# A nanobody against a DUF1801 domain

The surface in question belongs to a DUF1801 domain-containing protein from Gammaproteobacteria. It runs from a group of strands, across a loop, onto a helix, and mixes aliphatic side chains with a tyrosine and a few charged residues.

Target: MEQITIRIDWKLKSPNNYFLFFNCQTKLIDTFRELHDGKLAFQGNRAIVLNLTEPLPKAPIKQCLELALTYQQRKHLPLLGA

Starting nanobody: QVQLQESGGGLVQAGGSLTLSCAVSGLTFLIYAVGWFRQAPGKEREFVAAINWLLETTYYTDSVKGRFTISRDNAKNTVFLQMNSLKPEDTAVYYCAAGRRVIDIRGLTVSDMDYWGQGTQVTVSS

In silico complex, binder last:
């Protein structure tokens, strides 16, 4: 059974930041960084960082989640077929 | 504190329609899913439908596809289950549930949900 785990963990700092964590053994974060640099903030090769004091960048986040949920079908494509 | 309050249950003839509502309060997470489960007498609670807040995706168990529609009103923090073409086999207590950190809503189970409403009875007569 092939699955990509998306886990949401968060730490409260001032300002509030939430993290979307992805499997670091995939090319997910590298792909997201290439697709959405300037629209999303990242931490290392593991997380998208969301700042609650700013508008939620819904469309980039939605694409990233959809790519992660379909990773096994896309992992052989350049930029996961995006 | 997270609270879920269902309403809209009742007695209806086969072929009829009902709309269930679930008012959600106290949920402060960015990513969550809200869903409906149902439990007929003597049976286990089973998944009916769910909606993912962030992705705006929906998913339905096979027996209700084409007849039931889940939707939400984000301004009112309310989730609706429109039930059309009701059958006696739809008779059950319907529960609203919410799961934090739930992104993939395909194949949700009772254990995936963190918060539950009290349930509302739907009875479909022949």
């Amino acid at each position: 059974m092939e699955q990509i785990t998306i886990r949401i963990d968060w730490k409260l700092k001032s300002p509030n930041n939430y993290f979307l964590f992805f499997n670091c053994q995939t090319k997910l974060i590298d792909t997201f960084r290439e697709l959405h640099d300037g629209k999303l903030a990242f931490q290392g090769n593991r997380a998208i960082v969301l700042n609650l004091t700013e508008p939620l960048p819904k469309a980039p986040i939605k694409q990233c989640l959809e790519l992660a949920l379909t990773y096994q079908q896309r992992k052989h494509l350049p930029l996961l077929g995006a | 504190q997270v609270q879920l309050q269902e309403s809209g249950g009742g007695l209806v003839q086969a072929g009829g329609s009902l709309t269930l509502s679930c008012a959600v309060s106290g949920l402060t997470f960015l990513i969550y899913a809200v869903g409906w489960f149902r439990q007929a007498p003597g049976k286990e609670r089973e998944f009916v439908a769910a909606i993912n807040w962030l992705l705006e995706t929906t998913y339905y168990t096979d027996s209700v596809k084409g007849r039931f529609t889940i939707s939400r009103d984000n301004a009112k923090n309310t989730v609706f289950l429109q039930m059309n073409s009701l059958k006696p086999e739809d008779t059950a207590v319907y529960y609203c549930a919410a799961g934090r950190r739930v992104i993939d809503i395909r194949g949700l189970t009772v254990s995936d949900m963190d918060y539950w409403g009290q349930g509302t009875q739907v009875t479909v007569s022949s």

All structures and effects on binding described here are computed by a prediction model, and none is measured. Numbering is sequential along each chain, not by an antibody scheme. Target residues are marked as such, and all others are the nanobody's. Each step modifies the incumbent, the best design so far.

## The three CDRs

Step 1 makes I31V/L55W, in CDR1 and CDR2. The starting design has no reliable placement on the target, so neither old residue has known partners. Predicted affinity falls. The variant is also unplaced, leaving no contacts to interpret.

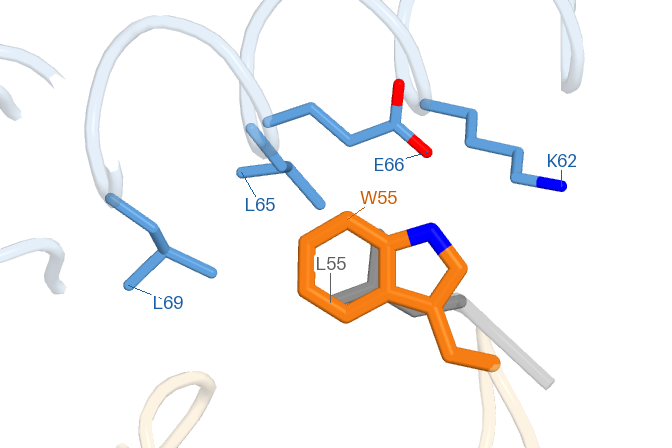
L55W near target K62, L65, E66 and L69, with the old side chain gray, the new one orange and target residues blue. Dashes in these pictures mark polar contacts in a single prediction; only those that persist from model to model count as bonds in the text.

Step 2 applies F29S/I105V, in CDR1 and CDR3, to the same unplaced design. The modelled interface improves, and this becomes the incumbent. A pose emerges in which S29 grazes target Y18, while V105 has no consistent partner. Removing the bulky ring may let CDR1 approach, though the replacements are not tested separately.

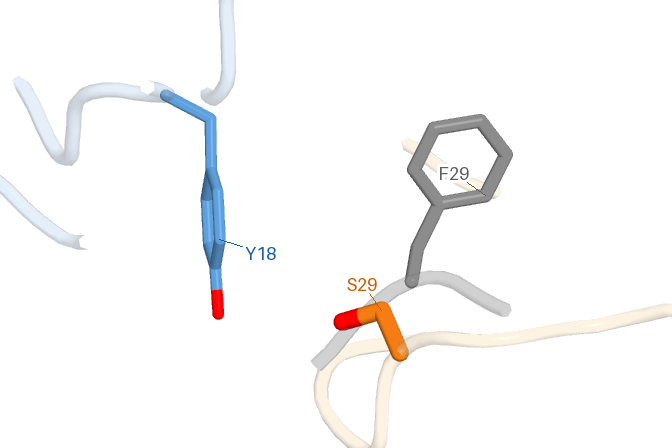
F29S beside target Y18, with the old binder overlaid on the new pose.

Step 3 is G99R/R101F, both in CDR3. G99 has no steady contact, and R101 only brushes target I6, I8 and D9. Predicted affinity rises sharply, and both replacements are kept. R99 stays out of steady contact, but F101 packs against target I8, Y18 and L52, a hydrophobic patch that plausibly suits a phenyl ring better than a charge.

The pose also shifts. T28 forms a main-chain hydrogen bond with the backbone of target L56, while S29 bonds through its backbone to target Y18 and through its hydroxyl to the backbone of target L52. In exchange, L30 leaves target L56, L55 leaves target K62 and D104 leaves target L69.

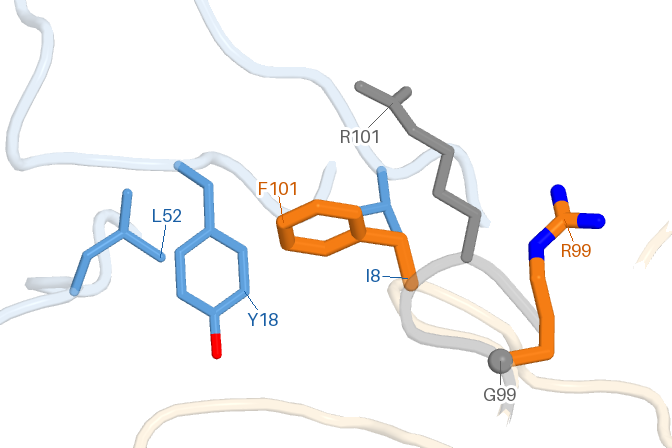
G99R/R101F with target I8, Y18 and L52, the old binder overlaid on the new pose.

## The helix and the strand patch

Step 4 brings L54I/T57S to CDR2. L54 lies against target L56, K58, I61 and K62, and T57 has no regular partner. The result is superior by the score and takes over as incumbent. I54 keeps those neighbours except target I61, and S57 still makes no steady contact. Elsewhere, I31 and F101 reach target I6 and L55 reaches target L69, while I103 leaves target I8. Branching closer to the backbone at position 54 may let the loops settle differently.

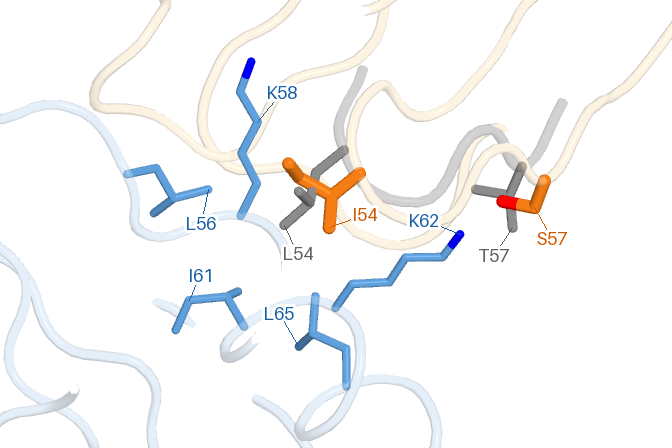
L54I/T57S near target L56, K58, I61, K62 and L65.

Step 5 tries I54L/F101N. I54 rests on target L56, K58 and K62, and F101 on target I6, I8, Y18 and L52. The pair is predicted to be severely damaging, and the incumbent stays. The model can no longer place the binder with confidence. A small polar amide is probably a poor substitute for the ring, though the reversion at 54 may contribute.

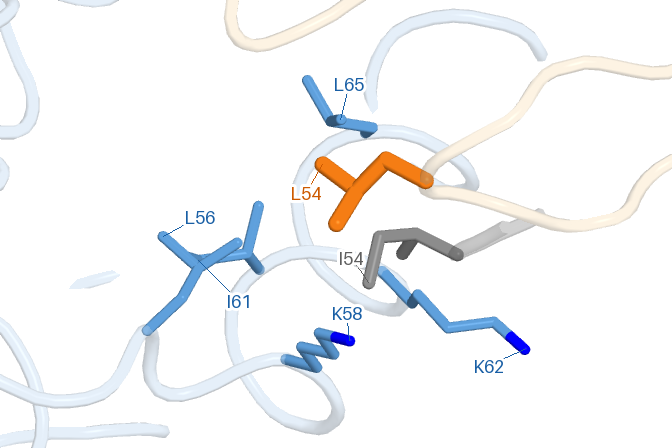
I54L beside target L56, K58, I61, K62 and L65.

## The target loop and its flanks

In step 6, T28K/W53A changes the residue bonded to the backbone of target L56 and a tryptophan that skims target K58. The pair is predicted to be tolerated, scoring about level, and is not adopted. K28 preserves the main-chain bond. Target K58 gains a hydrogen bond from the A53 backbone and a salt bridge with E56, but loses its bond to framework N74 and sits near the like charge of R72. I31 and F101 also leave target I6. These gains and losses may roughly cancel.

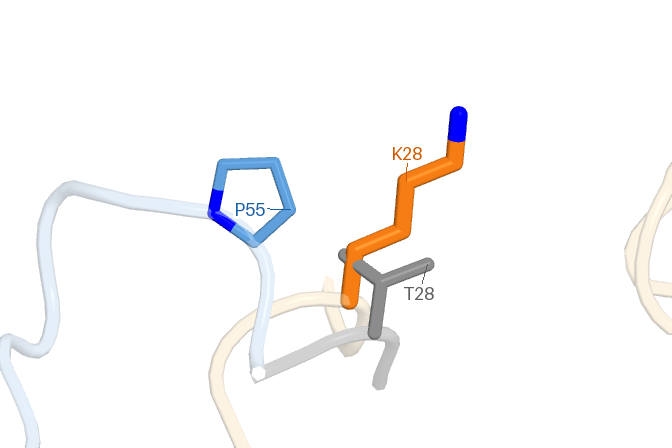
T28K next to target P55.

Step 7 is T28I/S29T. T28 holds the backbone of target L56, and S29 bonds to target Y18 and L52 while packing against the latter. The modelled interface deteriorates markedly. T29 keeps the serine's interactions, but I28 loses steady contact, I31 and F101 leave target I6, and R72 nears target K58. Step 6 shares the latter changes without penalty, so the missing main-chain bond is the likelier culprit.

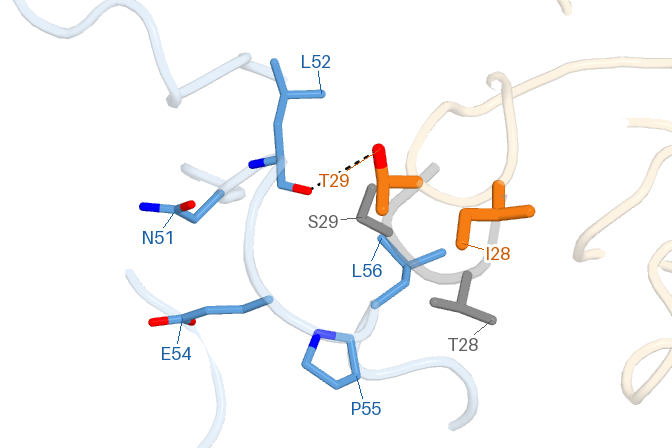
T28I/S29T along target N51, L52, E54, P55 and L56.

Step 8, S29D/L55Y, replaces that same hydrogen-bonding serine and a leucine lying on target L65 and L69. This is expected to be a far weaker binder. No dependable pose remains. Aspartate cannot normally donate a hydrogen bond to a backbone carbonyl, and tyrosine may crowd the helix, so either could be responsible.

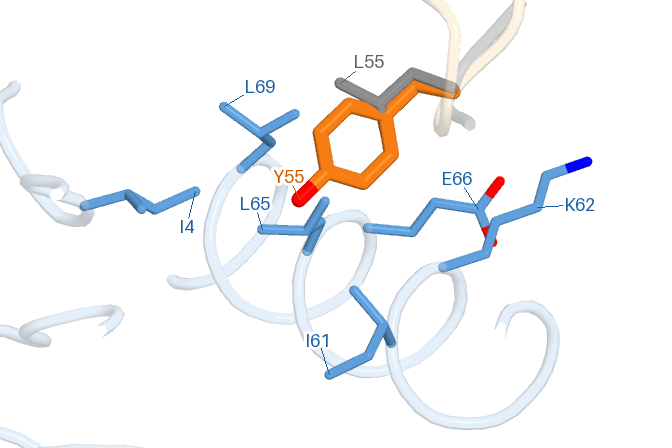
L55Y superposed on the incumbent's pose, near target K62, L65, E66 and L69.

## The hydrophobic contacts from strands to helix

Step 9 pairs I54L/F101M, altering the isoleucine at the start of the target helix and the ring on the strand patch. Predicted affinity drops. M101 retains target I8 and Y18 but not I6 or L52, suggesting that a flexible chain covers the patch less fully. L54 regains target I61 and I103 regains target I8, while I31 leaves target I6 and L55 leaves target L69, largely undoing step 4. With L54 common to this step and step 5, methionine is predicted to serve better than asparagine.

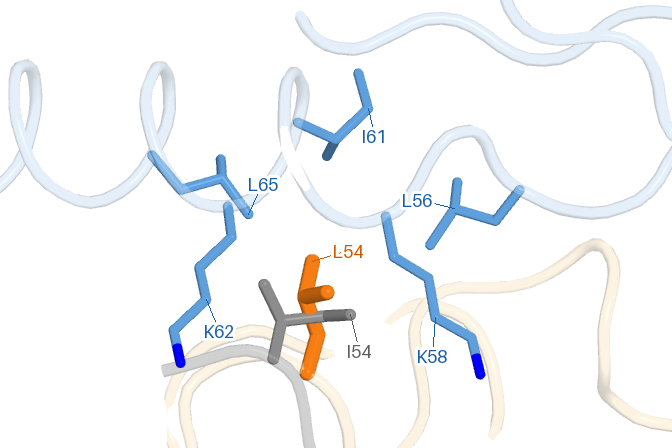
I54L among target L56, K58, I61, K62 and L65.

Step 10 makes S29L/I54W, at the serine bonded to target Y18 and L52 and the isoleucine on target L56, K58 and K62. The variant is far inferior by the score and cannot be placed reliably. Leucine offers no side-chain hydrogen bond, and tryptophan may be too large for its site.

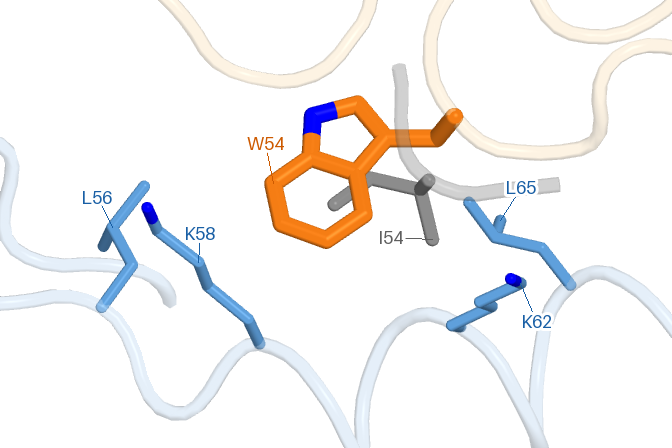
I54W against target L56, K58, K62 and L65.

Step 11 is L30I/L55Q, where L30 leans on target Y18 and L55 on target L65 and L69. Predicted affinity falls steeply, and the pose again becomes uncertain. Glutamine would put a polar group against two leucines, although altered branching at 30 could matter too.

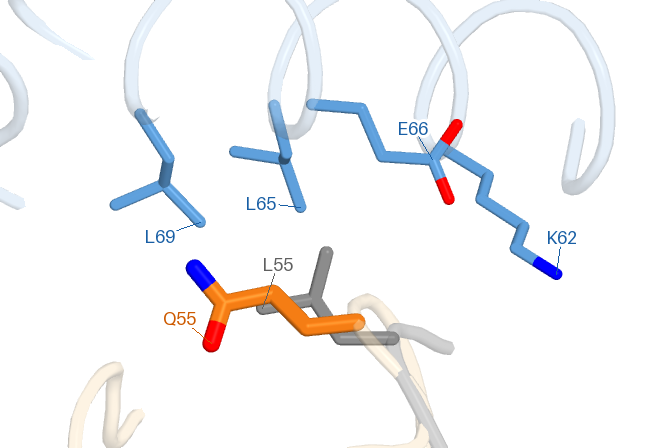
L55Q superposed on the incumbent's pose, near target K62, L65, E66 and L69.

Step 12 revisits those two leucines with L30T/L55V. The model expects much weaker binding. V55 still reaches target L65 and L69, but T30 only grazes target Y18, L52 and L56. I103 picks up target I8, while I31 and F101 lose target I6 and I54 loses target K58. The shorter side chains seem to loosen the packing overall.

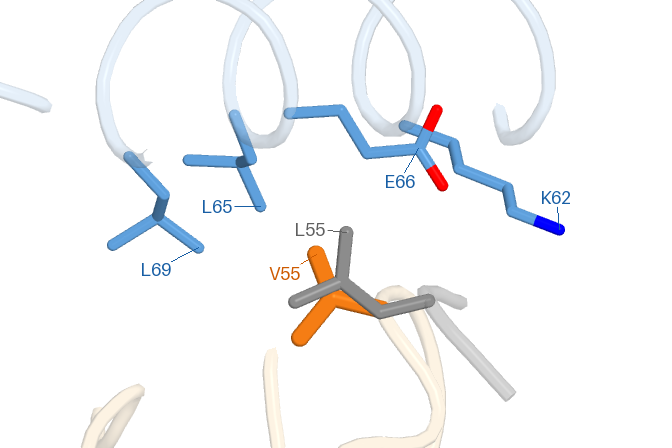
L55V facing target K62, L65, E66 and L69.

Step 13 introduces T28N/I103M. T28 supplies the bond to target L56, and I103 spans target I4, I6 and L65. The pair is predicted to be damaging. N28 keeps the bond, whereas M103 holds target I6 and L65 but misses I4. That points tentatively to isoleucine's branched shape fitting better between strand and helix.

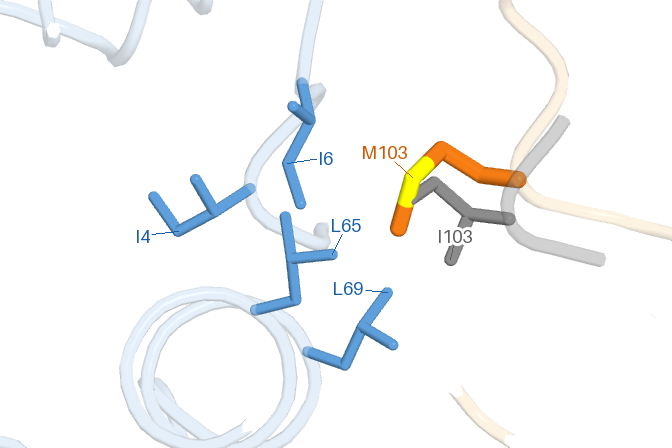
I103M with target I4, I6, L65 and L69.

Step 14 is L30Y/I31S. L30 touches target Y18, and I31 sits among target I6, L20 and L56. The modelled interface deteriorates badly. Y30 moves to target L52, and S31 trades its packing for a backbone hydrogen bond to target Y18. S29 adds a bond to the backbone of target E54, I54 shifts from target K58 to L65, R72 approaches target K58, and F101 leaves target I6. The new polar contacts apparently cannot repay the lost hydrophobic ones.

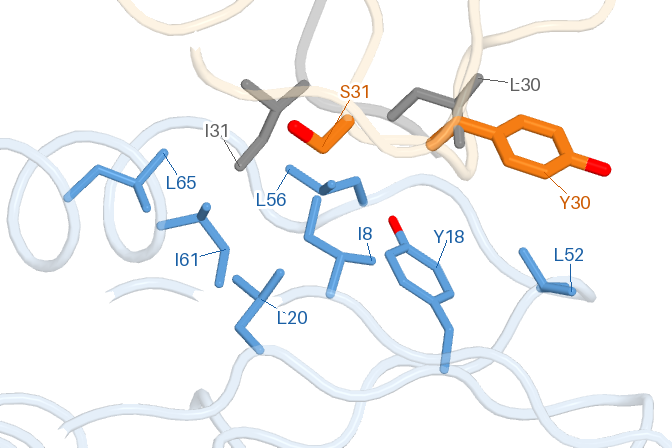
L30Y/I31S among target I8, Y18, L20, L52 and L56.

## The helix lysines and the CDR1 site

Step 15, W53F/I54L, changes the tryptophan skimming target K58 and the isoleucine on target L56, K58 and K62. By the score it is greatly inferior. F53 has no stable partner, L54 misses target K62, I31 and F101 leave target I6, and L55 leaves target L69. This echoes step 9, implicating L54, although the contacts do not explain the size of the drop.

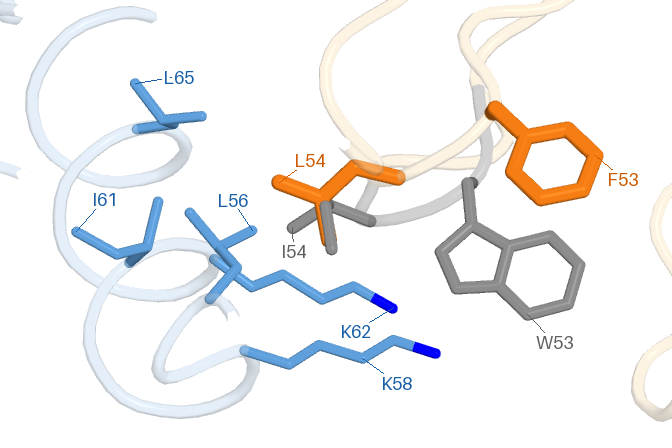
W53F/I54L near target L56, K58, I61, K62 and L65.

Step 16 combines E56W/F101M. E56 forms a salt bridge with target K62, and F101 covers target I6, I8, Y18 and L52. Predicted affinity plunges, and no trustworthy pose is found. Since M101 allows a pose in step 9, swapping the salt bridge for a bulky ring probably adds to the harm.

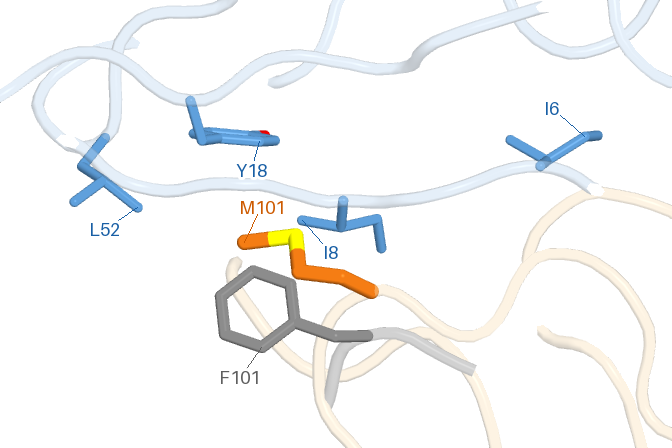
F101M at target I6, I8, Y18 and L52.

Step 17 makes S29H/L30S, at the serine bonded to target Y18 and L52 and the leucine on target Y18. A much weaker binder is expected. H29 keeps the hydrogen bonds and extends its packing to target E54 and P55, but S30 makes only glancing contacts. I31 gains target Y18 and I103 gains target I8, while T28 loses its bond to target L56, and I31 and F101 leave target I6. CDR1 may be pushed out of register.

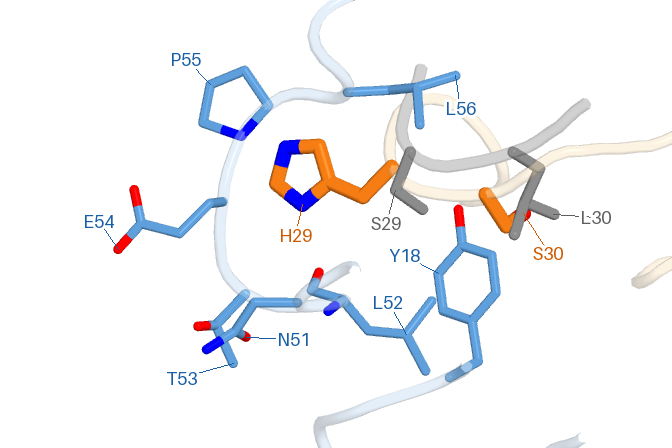
S29H/L30S beside target Y18, L52, E54, P55 and L56.

## What this surface asks of a binder

The best design is the incumbent from step 4, carrying F29S/L54I/T57S/G99R/R101F/I105V. It scores far above the start, and its predicted interface is moderately confident.

Final nanobody: QVQLQESGGGLVQAGGSLTLSCAVSGLTSLIYAVGWFRQAPGKEREFVAAINWILESTYYTDSVKGRFTISRDNAKNTVFLQMNSLKPEDTAVYYCAARRFVIDVRGLTVSDMDYWGQGTQVTVSS

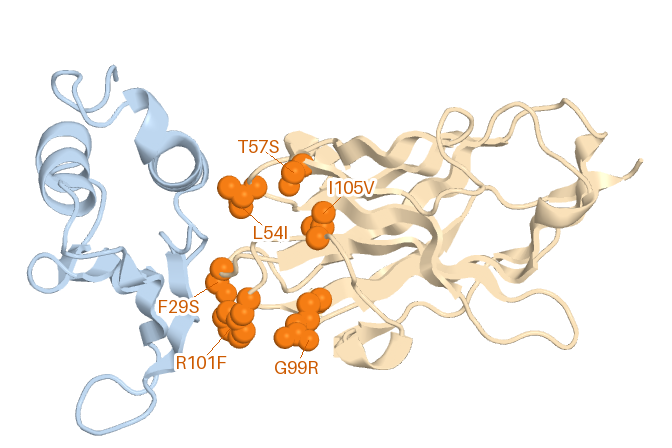
The final complex, with the target pale blue, the binder pale orange and side chains that differ from the start as orange spheres.

The predictions favor hydrophobic coverage of the target's strands: phenylalanine at 101 on target I6, I8, Y18 and L52, leucine at 30 on target Y18, and isoleucines at 31 and 103 around target I6. Along the target loop, they favor serine at 29 and an intact main-chain bond from position 28, which threonine, lysine and asparagine all provide. On the helix, they favor isoleucine at 54, leucine at 55 against target L65 and L69, and glutamate at 56 opposite target K62, with N74 bonding to target K58.

Because replacements come in pairs, individual preferences remain inferences. The predictions weigh against polar residues at 30, 31, 55 or 101, large aromatics at 54 to 56, bulk or charge at 29, and changes that pull the CDR1 backbone off the target loop.